# Side-chain edits in a nanobody directed at Bdelloidea aspartate kinase

Target, aspartate kinase from Bdelloidea: MAKSATLTLDLLKENFVICRLSPSSSLPSWAFTGPFYSITKTNDELSIITMDNNQLPKDIQCERNWKCFKLLGPFPFDITGVLTSVLNPLAKADVGILAISTFDTDYVMVKDNNLQVAIDVLKQHGHTINV

Starting nanobody, numbered sequentially along the chain: QVQLVESGGGLVQAGDSLTLSCAASGRTSSIYAMGWFRQHPGKEREFVASILRKVDIAYYADSVKGRFTISRDDVKNMVYLQMNSLKPEDTAVYYCAAVLPGGDILDVPYYAYWGQGTQVTVSS

All structures and binding effects are computational predictions, not experimental measurements.

## Candidate 1

The binder's edits are I to R at position 57 and Y to N at position 110. I57, in CDR2, rests against target D120, V121 and Q124, while Y110, in CDR3, grazes target N113. Predicted affinity worsens sharply, and the starting design remains the parent. No reliable pose emerges, possibly because arginine suits the nonpolar V121 poorly.

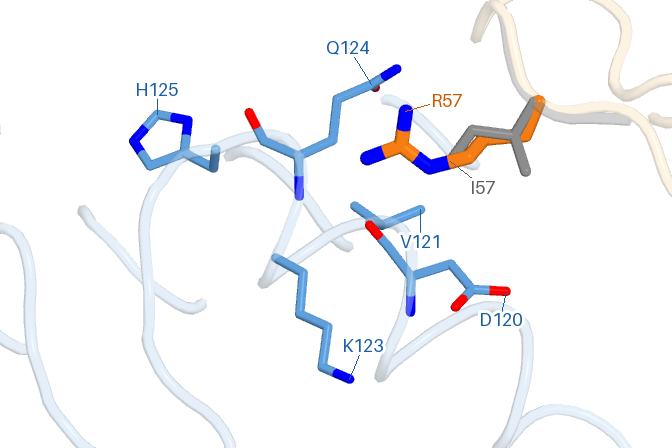
I to R at position 57, overlaid on the parent's pose near target D120, V121 and Q124, with the old side chain gray, the new orange and the target blue. The close-ups each come from a single predicted structure, whose polar contacts are dashed; the text goes by what most predictions agree on, which may be fewer bonds.

## Candidate 2

L to N at position 52 accompanies I to L at position 57. In CDR2, L52 covers target V117, and I57 lies further along the same target helix. Judged against the parent, the modelled hold is far looser, and both edits are dropped. The binder cannot be placed with confidence; polar asparagine may be a poor cover for valine.

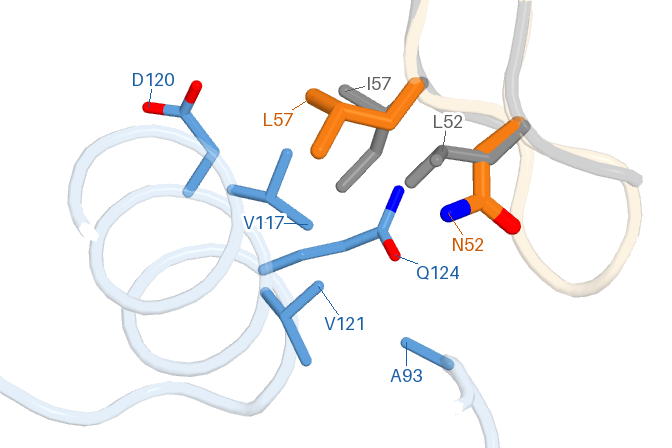
L to N at position 52 and I to L at position 57, overlaid near target V117 and V121.

## Candidate 3

The edits are Y to F at position 59 and G to N at position 103. CDR2's Y59 contacts target V117 and hydrogen-bonds to D120; CDR3's G103 brushes target N113 and N114. The pair is predicted to reduce affinity greatly and is discarded. The pose is uncertain, but phenylalanine lacks the hydroxyl for that hydrogen bond, a plausible cost.

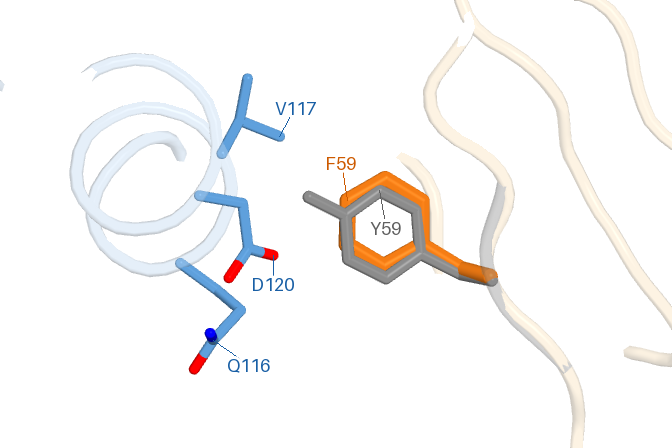
Y to F at position 59, overlaid near target V117 and D120.

## Candidate 4

Y to F at position 32 joins Y to A at position 59. Y32, in CDR1, meets target D94 and hydrogen-bonds to N114, while Y59 spans target V117 and D120. This variant is expected to be a much weaker binder, so the parent stands. No dependable complex results, perhaps because alanine removes both ring and hydroxyl from position 59.

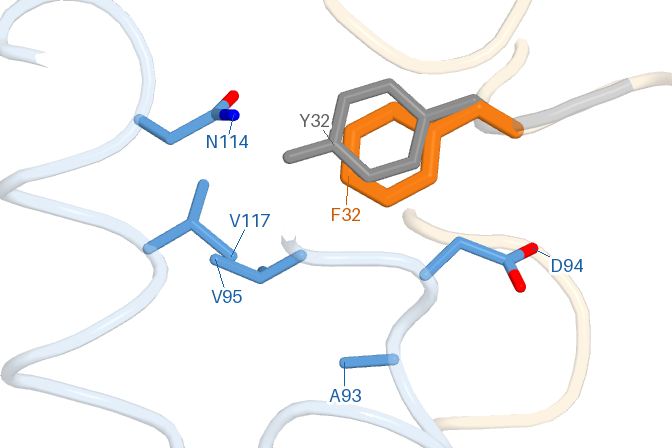
Y to F at position 32, overlaid near target D94 and N114.

## Candidate 5

The edits are S to D at position 29, L to M at position 106 and Y to H at position 110. S29 in CDR1 and L106 in CDR3 make no lasting contact, and Y110 skims target N113. Computed affinity improves, and this candidate becomes the parent. H110 still only skims N113 and the other two remain unengaged, so the contacts do not explain the gain.

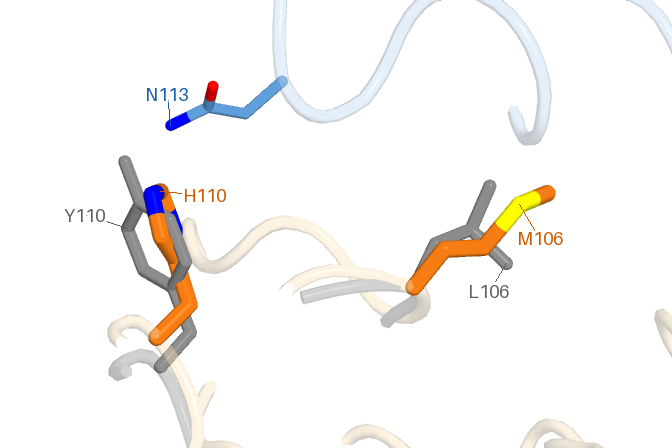
Y to H at position 110 and L to M at position 106, with target N113.

## Candidate 6

This candidate combines I to Y at position 31, Y to W at position 32 and Y to R at position 59. I31 grazes target D94, and the two tyrosines hydrogen-bond to target N114 and D120, respectively. The predicted hold is far looser than the parent's, and nothing is kept. With no trustworthy pose, crowding in CDR1 and loss of the Y59 ring are both possible causes.

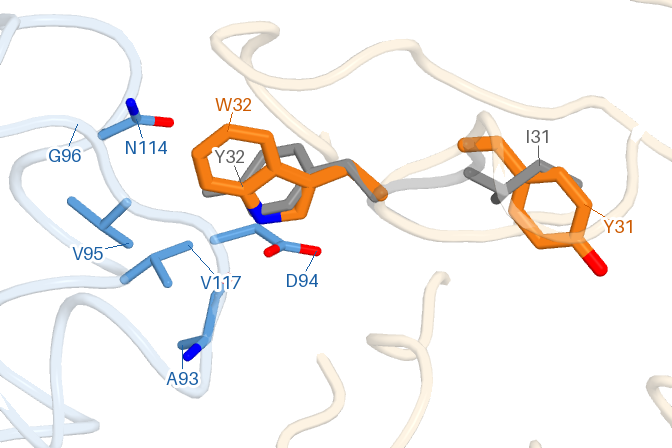
I to Y at position 31 and Y to W at position 32, overlaid near target D94 and N114.

## Candidate 7

Y to F at position 32 is paired with H to Y at position 110. Y32 engages target D94 and N114, and H110 lightly touches target N113. The edits are predicted to leave affinity about the same, and the parent stays. F32 loses the hydrogen bond but lies against target D94, V95 and N114, suggesting that the hydroxyl is dispensable. Y110 remains peripheral, and binder V55 loses contact with target K92.

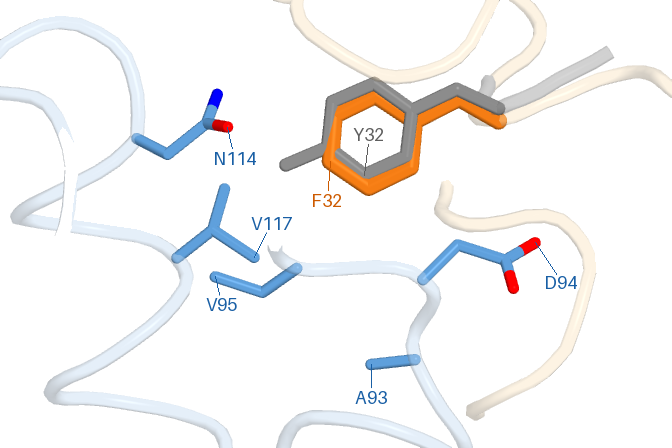
Y to F at position 32, with target D94, V95 and N114.

## Candidate 8

Y to F at position 32 now comes with D to N at position 104. Y32 meets target D94 and N114, while CDR3's D104 leans on target N113. The variant is a stronger binder in the prediction and becomes the parent.

F32 contacts target D94, V95, N114 and also V117. N104 keeps the contact with target N113, and the binder's G103 backbone gains a hydrogen bond to target N114. Since F32 brings no net gain in candidate 7, removing the charge at position 104 may help CDR3 settle, although the two candidates also differ at position 110.

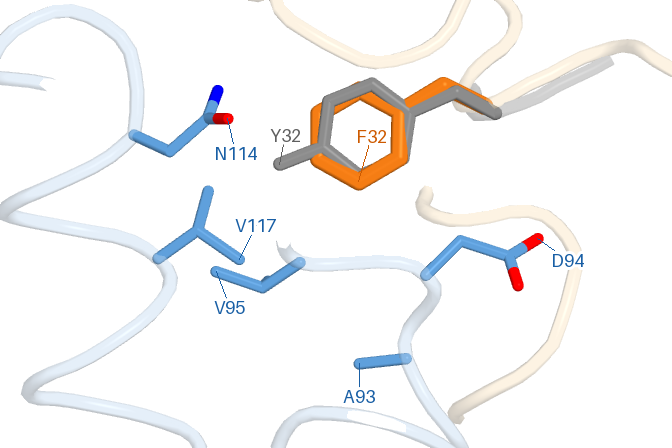
Y to F at position 32, with target D94, V95, N114 and V117.

## Candidate 9

The edits are Y to M at position 59 and N to D at position 104. Y59 sits on target V117 and D120, and N104 on target N113. Predicted affinity worsens greatly, and neither edit is retained. The binding geometry is unresolved. Methionine cannot replace tyrosine's hydrogen bond, and the restored charge may add to the cost.

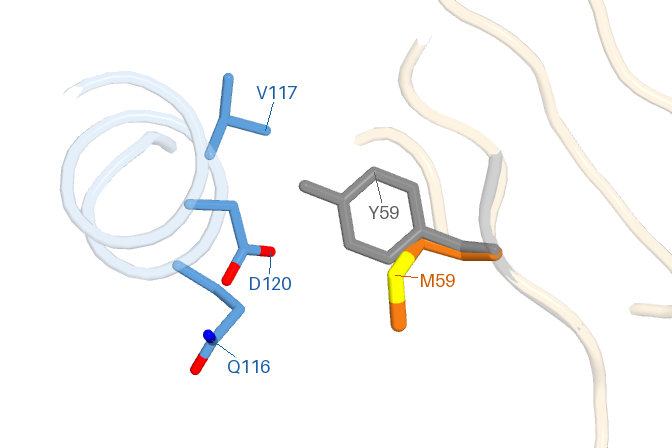
Y to M at position 59, overlaid near target V117 and D120.

## Candidate 10

Y to R at position 59 joins G to N at position 102 and H to S at position 110. Y59 contacts target V117 and D120, and the G102 backbone hydrogen-bonds to target N113, which H110 brushes. The modelled hold is much looser, so the parent is unchanged.

R59 forms a salt bridge with target D120 and meets Q116, but leaves V117. Binder positions 102 and 103 lose their backbone hydrogen bonds, S110 makes no stable contact, and F32 parts from target N114 and V117. One new charge pair apparently cannot repay these losses.

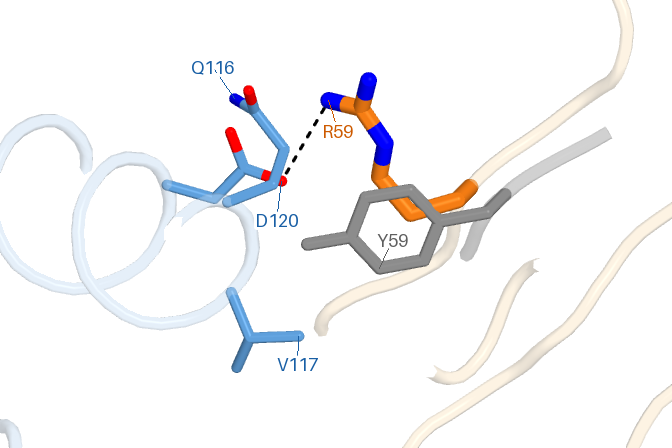
Y to R at position 59, with target Q116, V117 and D120.

## Candidate 11

CDR2 receives K to R at position 54 and I to E at position 57. K54 forms a salt bridge with target D94, and I57 covers target D120, V121 and Q124. The pair is predicted to reduce affinity severely and is set aside. No convincing pose is found. Arginine keeps the positive charge, so repulsion between glutamate and target D120 seems the likelier problem.

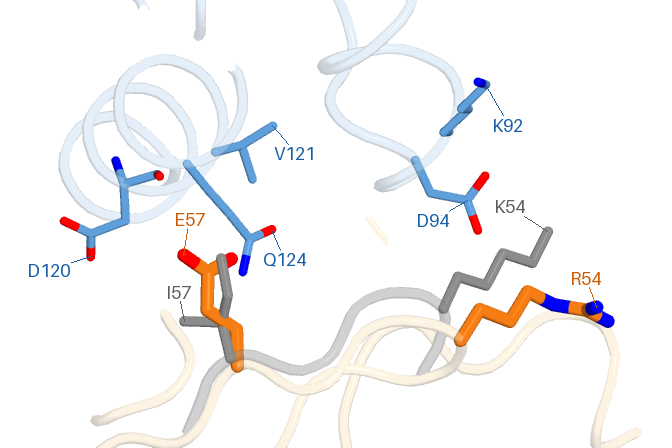
K to R at position 54 and I to E at position 57, overlaid near target D94 and D120.

## Candidate 12

CDR3 receives P to R at position 101 and G to L at position 102. P101 just reaches target D94, and G102 bonds through its backbone to target N113. The variant is expected to bind far more weakly, and the parent remains. Its placement is uncertain; replacing rigid proline and flexible glycine with bulky residues may reshape the loop.

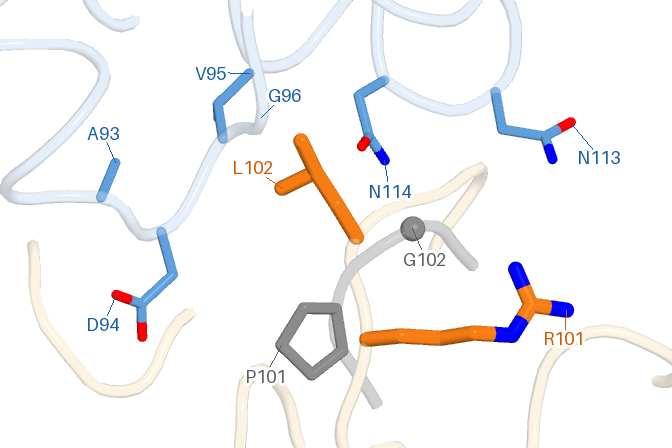
P to R at position 101 and G to L at position 102, overlaid near target D94 and N113.

## Candidate 13

The edits are I to L at position 57 and G to A at position 102. I57 touches target D120, V121 and Q124, and G102 hydrogen-bonds to target N113. Computed affinity falls steeply, and both edits are dropped.

L57 keeps those contacts, and the binder's D56 backbone gains a hydrogen bond to target Q124. However, A102 loses the bond to N113, F32 leaves target V95 and N114, and Y59 leaves target V117. Even a methyl group at position 102 may unseat CDR3, though leucine could contribute.

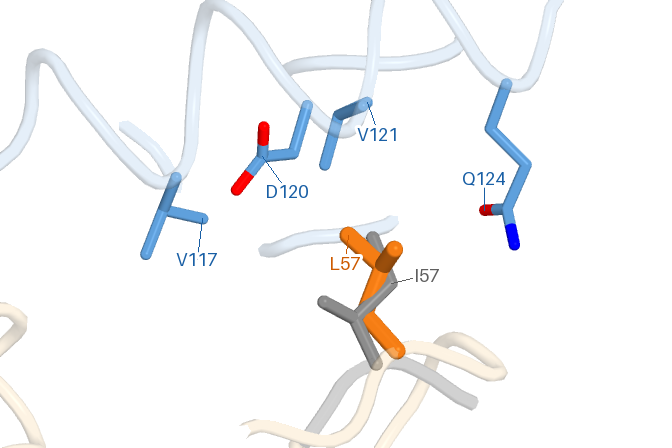
I to L at position 57, with target D120, V121 and Q124.

## Candidate 14

I to S at position 57 accompanies N to Q at position 104. I57 lies on the target helix around V121, and N104 against target N113. The predicted hold is far looser than that of the parent, which is retained. No pose is well supported; small, polar serine probably covers the helix poorly.

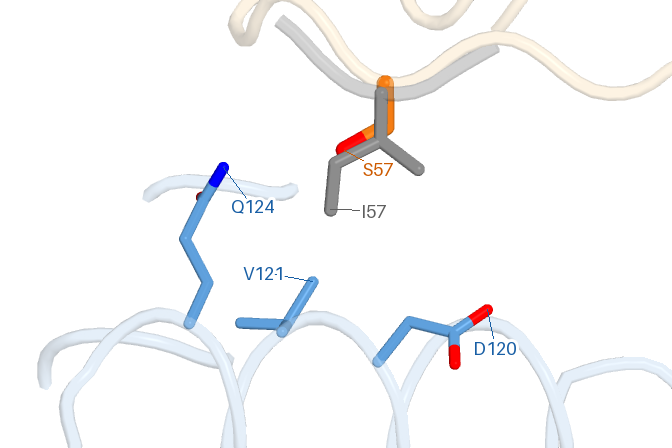
I to S at position 57, overlaid near target D120, V121 and Q124.

## Candidate 15

The edits, both in CDR3, are I to V at position 105 and V to A at position 108. I105 rests on target V117, while V108 has no persistent contact. The pair is predicted to enhance affinity and is carried forward. V105 still meets V117, A108 stays unengaged, and the binder's D56 backbone regains a hydrogen bond to target Q124 present in the starting design. The smaller side chains may let the binder seat better, but their effects cannot be separated.

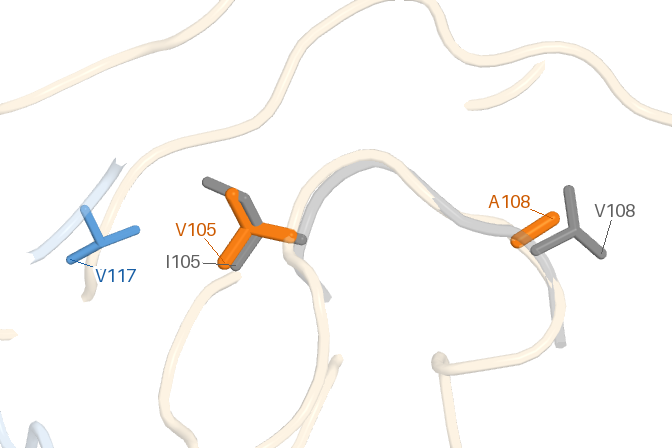
I to V at position 105 and V to A at position 108, with target V117.

## What the predictions favor

The best design is candidate 15: QVQLVESGGGLVQAGDSLTLSCAASGRTDSIFAMGWFRQHPGKEREFVASILRKVDIAYYADSVKGRFTISRDDVKNMVYLQMNSLKPEDTAVYYCAAVLPGGNVMDAPHYAYWGQGTQVTVSS

It carries D29, F32, N104, V105, M106, A108 and H110. Its interface is confidently modelled, and its predicted binding is far better than the starting design's.

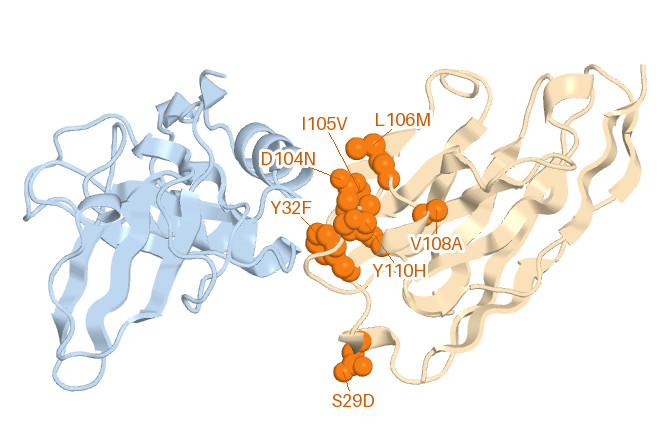
The whole final complex, with the target pale blue, the binder pale orange and side chains that differ from the start as orange spheres.

The predictions favor nonpolar cover for target V117, supplied by binder F32, L52, Y59 and V105, with I57 over target V121. Polar contacts surround this patch: binder K54 pairs with target D94, Y59 hydrogen-bonds to target D120, and the backbones of D56, G102 and G103 bond to target Q124, N113 and N114, respectively.

The modelled preference is for isoleucine at position 57, tyrosine at 59 and glycine at 102. Every candidate replacing one of them fares far worse, though always alongside other edits. Charged or small residues at 57, loss of the ring or hydroxyl at 59, and added bulk at 101 to 103 are therefore best avoided. The predicted gains come with modest edits around this core, including phenylalanine at 32, neutral asparagine at 104 and compact valine at 105.